# A Minibinder Against a Helical Face of a NusB-Type Domain

Let us begin with an isoleucine. It sits on a helix near the amino terminus of our target, a NusB/RsmB/TIM44 domain-containing protein from Bacillota, and neighboring helices of a 92-residue minibinder met over it.

The target: MNKNIIELDIILTSTYFKIVLDILKVHKNLSINKTLVFSYLIKKRQFMNSNIYNTQNKNDLVLKYISQLSGLYNDYCKNIKYIISAIHLLITSNKLSLHLGELIYIETGELTVKEKSFINNAIQESKNYSDRQFLKEVIRNV

The starting binder: NKLDADEAYEAVKNGTITREQFMDFFGENLTIRHGVAKIYFDARYPNDSPEEKKERVRKVMKGILEYIVKDYGLSPEQKKLLEEFIEKLINQ

Folding the sequences together gives this model.
Amino acid sequence: MNKNIIELDIILTSTYFKIVLDILKVHKNLSINKTLVFSYLIKKRQFMNSNIYNTQNKNDLVLKYISQLSGLYNDYCKNIKYIISAIHLLITSNKLSLHLGELIYIETGELTVKEKSFINNAIQESKNYSDRQFLKEVIRNV
Amino acid sequence: NKLDADEAYEAVKNGTITREQFMDFFGENLTIRHGVAKIYFDARYPNDSPEEKKERVRKVMKGILEYIVKDYGLSPEQKKLLEEFIEKLINQ
């Protein structure tokens, strides 16, 4: 395996490991498909301008975040393998469990308080979508 | 008071991050990444000596720090603090 490929694999996998863990600490459970999309969007926007927060109306935040995949779908697809690797490591390290396509946070006894953010609100509201409905919206932005 | 990634980014950008908040957020981040790197190298190079494994982990952790410095806009002083922290992780 090429040294550049190994280094990049660890860098991206460990980045998504932290992102997925933080999502599930707050939200406690989330489907794999929703976790893939939101993890990617968090990674891409983690250090970008927060203008979307200031202009976001109370309309469906989930659709607004999913629409960010427009023009990014190929890059998202290239990143899926790193997110899956991170999820696998989280499961094998007993930080998450998997049940019927749902990731479940394994509690450590610490109370995690949800903090205000547009992304956390979008993730919480995504739970009102079935996986089928959620994936249908993702495909519409291909 | 624990910071999330967006709060940490803004606190670094605004210069309002305390040393305690900085080390709490970035130290936890680096600790997690160090654990992932060790798992990866244990699986990929099971016959490495302890010293060979330390050197592989050190290399990748320095690469990881460069991404963090760029992503958060860390100062040279902040980078140096995390370099010292990485050495502590590796040598524990």

Every structure and outcome here was computed, and none was measured in an experiment. Each mutant was built on the best design so far, which I will call the reference, and compared with it. Substitutions were always in the binder.

## The rim and the patch around target I10

Per the model, D6E with R44Y probably enhanced recognition of the target. Position 6 made no steady contact before or after, and Y44 lost the faint touch that R44 had on target I6. Elsewhere, binder Y40 traded target I6 for L89, and binder E7 no longer sat near the like-charged target E115. Less repulsion may have helped, but we cannot credit either substitution alone. Both entered the reference.

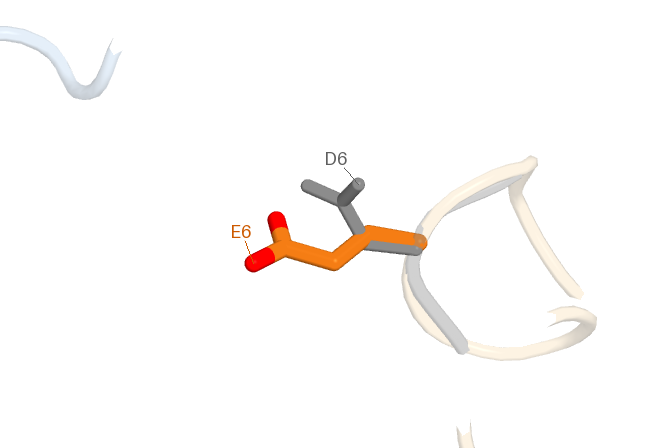
D6E, with the old binder laid onto the new pose, the old side chain gray and the new orange; target residues, blue in close-ups, are too distant to appear. Here and below, any dashes link polar atoms that lie close in one sampled model; only those that persist from model to model count as bonds in the text.

A37W was predicted to be highly unfavorable for binding. The alanine, on binder helix 2, had just grazed target I10, and with tryptophan the binder could not be placed reliably. Presumably the large ring had no room.

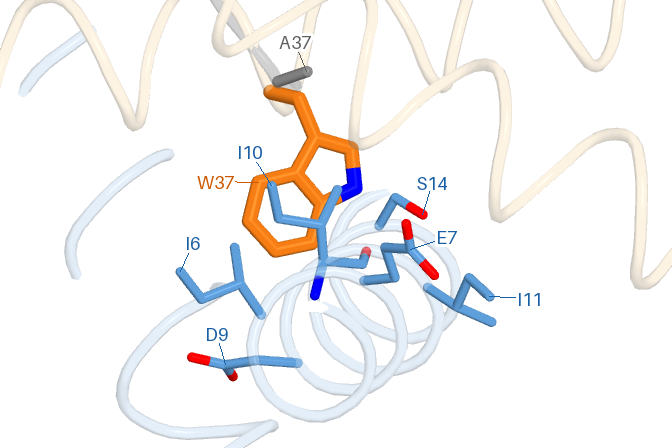
A37W laid onto the reference pose, with target residues including I10, I11 and S14.

F41I in the binder was expected to raise affinity greatly, and it was carried forward. Both side chains rested against target I10 from helix 2. Binder V36 gained target L89, while binder V60 lost target E7. Perhaps the smaller hydrophobic residue let the helix settle better, although the contacts hardly explain so large a gain.

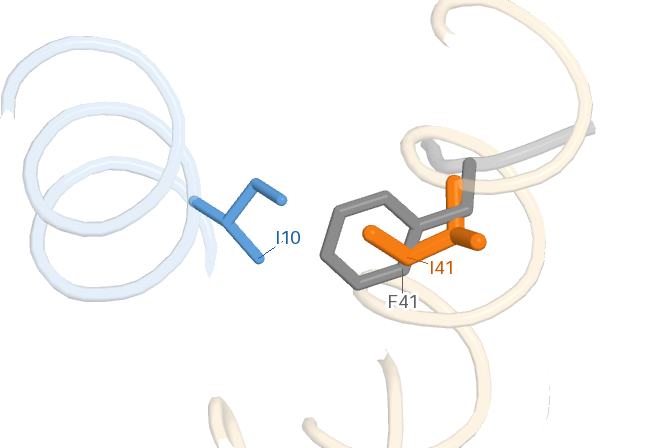
F41I beside target I10, with the old binder laid onto the new pose.

## The polar patch at target S14 and T15

The predicted consequence of R33L with I64T was much weaker binding. R33, on helix 2, had hydrogen-bonded to target S14, T15 and the backbone of I11; leucine merely lay against S14. On helix 3, threonine scarcely reached target I11, where I64 had packed. The binder also shifted. Polar and hydrophobic contacts went together, so this mutant could not apportion the blame.

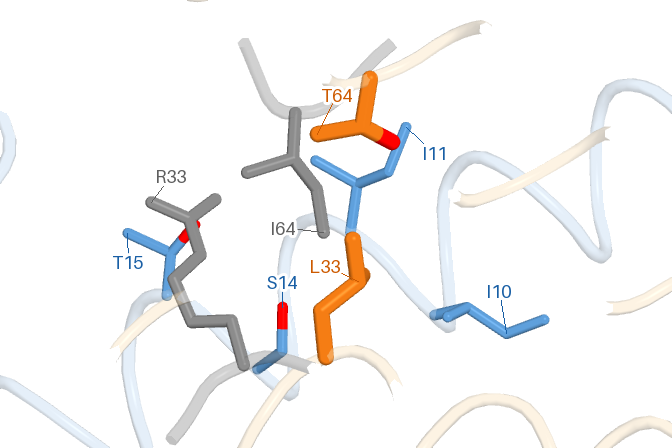
R33L and I64T with target I10, I11, S14 and T15.

Introducing R33P and R56E into the binder sharply lowered its predicted affinity. No trustworthy pose emerged. Reversing the charge at position 56, on helix 3, might in principle have suited nearby target K3. But proline cannot supply arginine's hydrogen bonds and tends to disrupt helices, which makes it my suspect, though an unproven one.

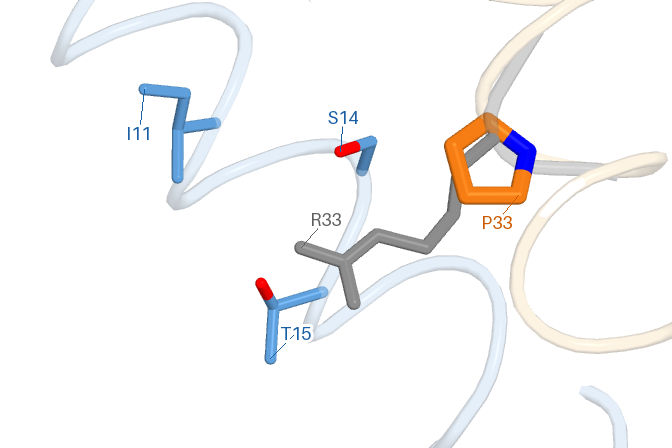
R33P laid onto the reference pose, with target I11, S14 and T15.

## The flanks at target R45 to F47 and K18

Y9K probably impaired recognition severely, according to the model. The tyrosine, on helix 1, had leaned on target R45, whereas lysine hydrogen-bonded to the backbone of target Q46. Binder R33 lost its bonds to target I11 and S14, and binder I39 left target L89. An aromatic ring is plausibly a better neighbor for arginine than another positive charge.

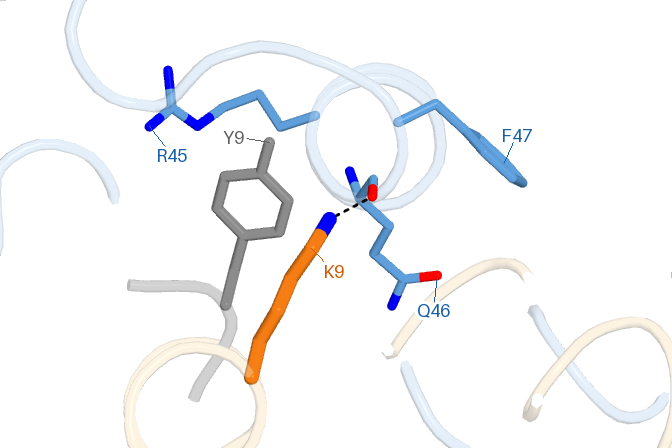
Y9K with target R45, Q46 and F47.

N29D was computed to be unfavorable for binding. You might have expected a salt bridge with target K18, but the aspartate, on helix 2, only packed against it, as asparagine had. Binder R33 again lost its bonds to target I11 and S14, and binder V36 lost target L89. The local contact did not explain the decline.

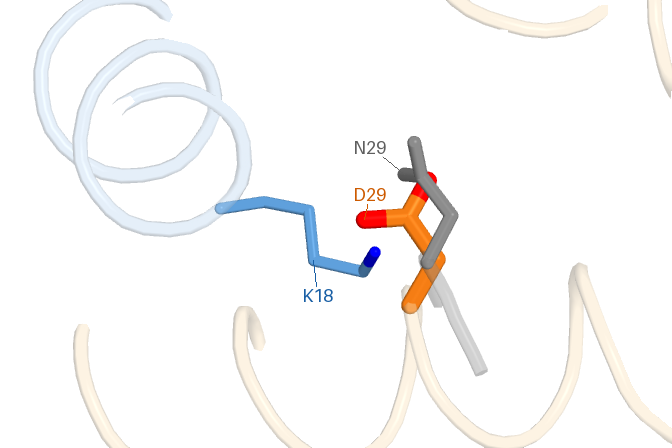
N29D beside target K18.

E6Y in the binder was expected to leave affinity about the same, so the reference kept E6. That helix 1 glutamate by now lay against target F47. Tyrosine only brushed target Q46, F47 and S50, while binder Y72 picked up F47, perhaps compensating. Notice that the same R33 bonds vanished here without evident cost, so their loss alone is a poor explanation for the previous two results.

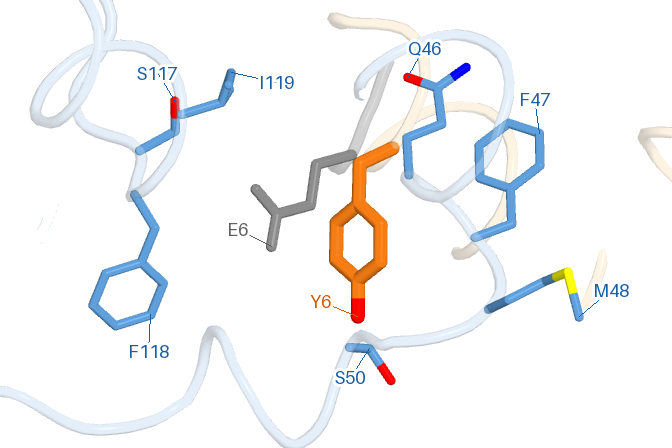
E6Y with target residues including Q46, F47 and S50.

## Along binder helix 3

The modelled consequence of V60L was greatly weakened binding. Leucine kept valine's contact with target I10 and added target E7, and binder Y67 gained a hydrogen bond to target K43. However, those R33 bonds disappeared again, as did the contact between binder V36 and target L89. I would infer that the longer side chain disturbed the fit of the neighboring helix.

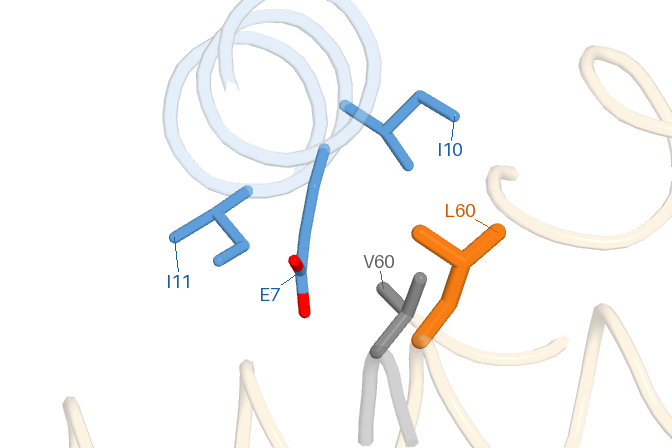
V60L with target E7, I10 and I11.

Introducing D71E lowered the binder's predicted affinity. With aspartate there had been a backbone hydrogen bond between this position and target R45; glutamate only skimmed target Q46. The charge was unchanged, so the extra methylene may have spoiled the local geometry.

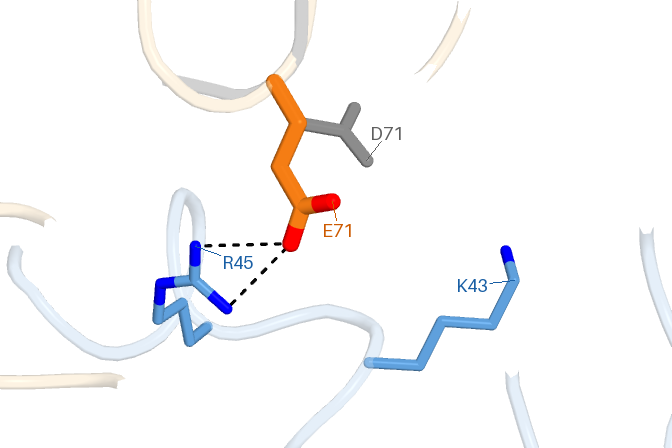
D71E with target K43 and R45.

## The middle of binder helix 2

Per the model, R33Y probably did great harm to recognition. Tyrosine lay across target I10, I11 and S14 but made none of arginine's hydrogen bonds, despite its hydroxyl. The binder moved, and its E28 lost a salt bridge with target K25. Aromatic packing apparently could not replace a long side chain rich in hydrogen-bond donors.

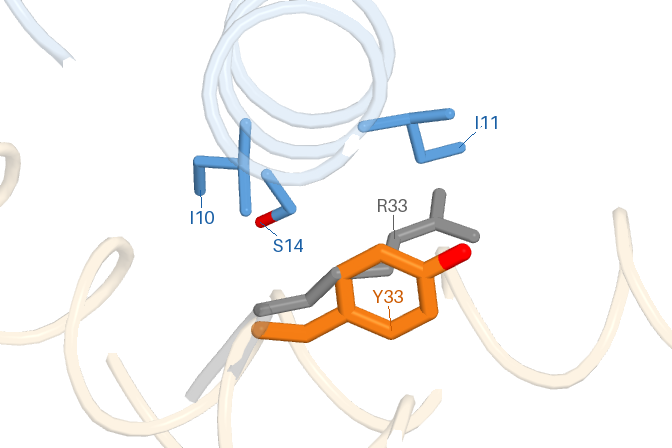
R33Y with target I10, I11 and S14, the old binder laid onto the new pose.

V36R was strongly unfavorable for predicted binding. Valine had nestled among target S14, F17 and L89, and the arginine mutant gave no dependable pose. A long, charged side chain was probably a poor match for this largely hydrophobic spot.

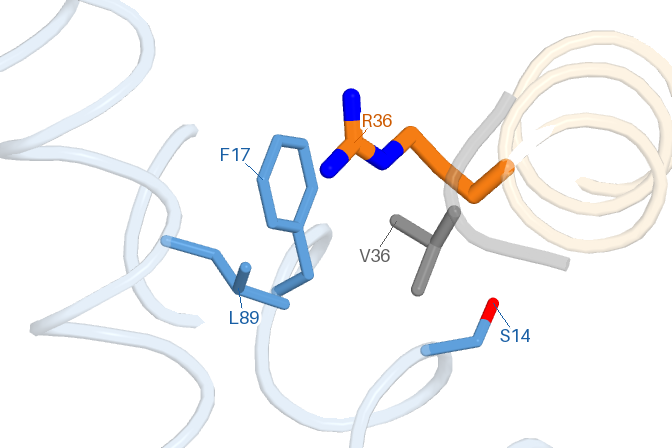
V36R with target S14, F17 and L89.

V36L in the binder was expected to lower affinity substantially. Leucine still met target S14 and F17, but both it and binder I39 were out of contact with target L89. Hydrophobicity alone therefore seemed insufficient, and valine's compact shape probably mattered.

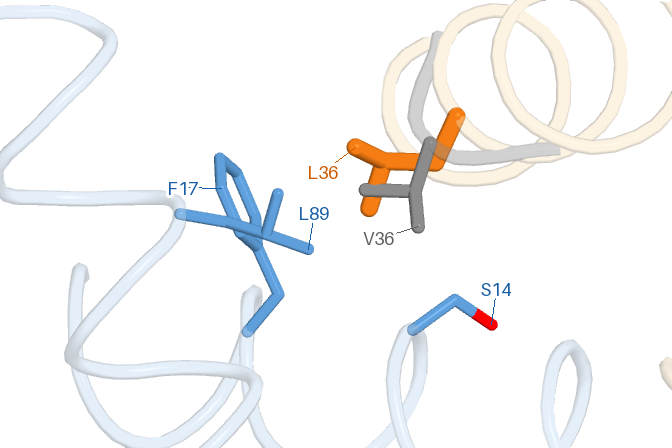
V36L with target S14, F17 and L89.

For V36W, the computed consequence was far weaker binding. The complex was too uncertain for us to read new contacts. Arginine, leucine and tryptophan differ in chemistry but are all larger than valine, so limited space is the simplest shared explanation.

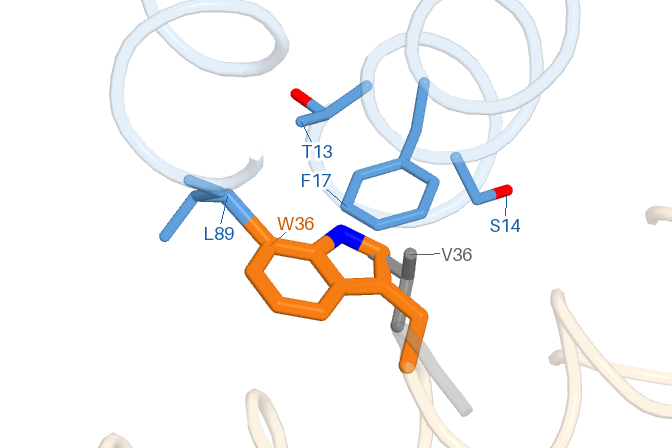
V36W with target T13, S14, F17 and L89.

Introducing R33L by itself steeply lowered modelled affinity. Leucine packed against target I10, I11 and S14 without hydrogen bonds. The pose shifted, separating binder E28 from target K25, binder V36 from target F17, and binder I41 from target I10. So R33L was damaging even without I64T. Since tyrosine also displaced the binder, the arginine may have held helix 2 in register.

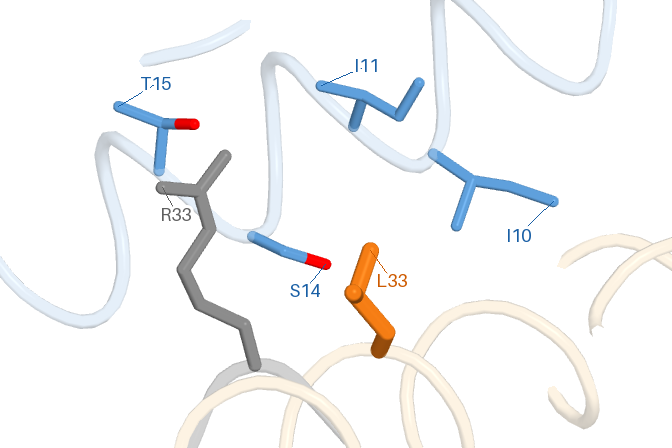
R33L with target I10, I11, S14 and T15.

## The surface between target I10 and L89

According to the model, Y40M probably enhanced recognition, and it joined the reference. Tyrosine, on helix 2, had covered target I10 and T13. Methionine kept both and also reached target D9 and L89, while binder Y44 gained target I10. Binder V36 and I39 gave up L89. A slender, flexible side chain may have followed this surface better than a rigid ring.

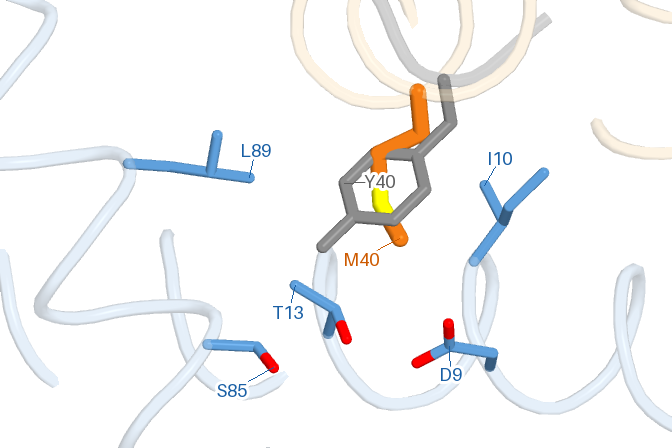
Y40M with target D9, I10, T13, S85 and L89.

A37Y with Y67F was predicted to be very unfavorable for binding. A37 had lightly touched target I10, and Y67, on helix 3, had rested on target I11; the mutant had no convincing pose. Crowding at position 37 would agree with A37W, although the loss of the Y67 hydroxyl was never tested separately.

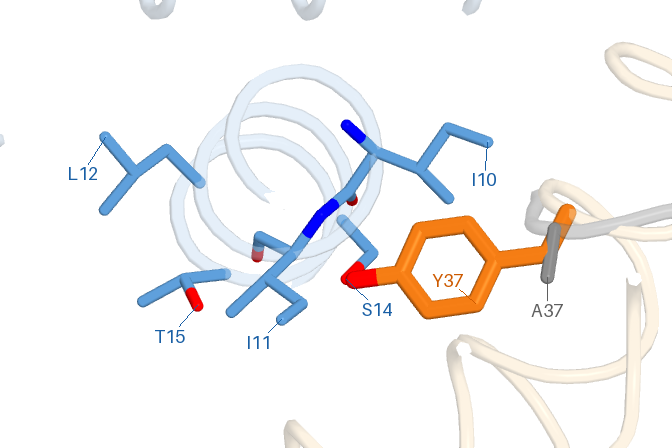
A37Y laid onto the reference pose, with target residues including I10, I11 and S14.

M40W in the binder was expected to lower affinity by a wide margin. Tryptophan retained target I10 and T13 but lost D9 and L89. Binder Y44 also lost its hydrogen bond to target D9 and its packing against target I10. Both aromatic residues at position 40 thus fared worse than methionine, which again suggests a benefit from flexibility.

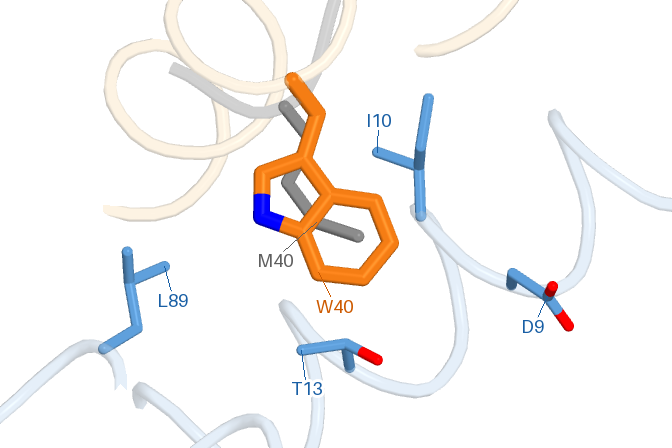
M40W with target D9, I10, T13 and L89.

## The whole interface

The best design overall carried D6E, Y40M, F41I and R44Y. Its predicted binding was far better than that of the start, and its interface was modelled with confidence.

Its sequence: NKLDAEEAYEAVKNGTITREQFMDFFGENLTIRHGVAKIMIDAYYPNDSPEEKKERVRKVMKGILEYIVKDYGLSPEQKKLLEEFIEKLINQ

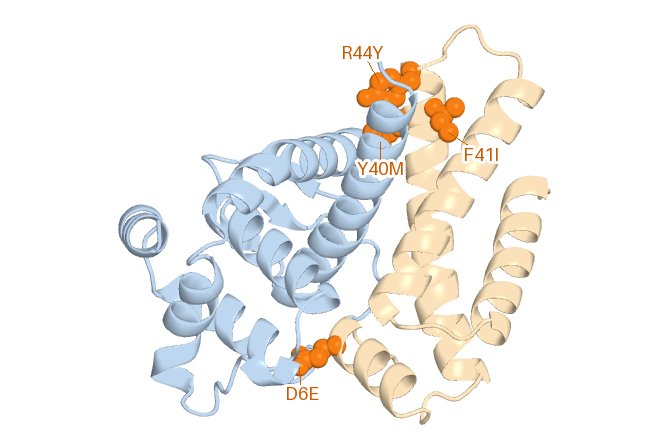
The final complex, with the target pale blue, the binder pale orange and the side chains that differ from the start as orange spheres.

So what did this target want from a binder? The predictions favored a closely fitted helix 2, with arginine at position 33 to hydrogen-bond at the patch around target S14 and T15. They favored compact valine at 36, against target S14 and F17, and small alanine at 37. Around target I10, they preferred flexible methionine at 40, isoleucine over phenylalanine at 41 and, on helix 3, valine over leucine at 60.

Binder I64 and Y67 covered target I11, and binder Y44 ended up against target M1, I6 and I10 with a hydrogen bond to D9, but none of these binder positions was varied alone. On the binder's flanks, the predictions favored keeping Y9, N29 and D71, while position 6 accepted either glutamate or tyrosine.

The changes they argued against most strongly were replacing R33, putting lysine at position 9 or tryptophan at 40, and adding bulk at 36, 37 or 60. At the two valines, even one extra carbon carried a large predicted cost.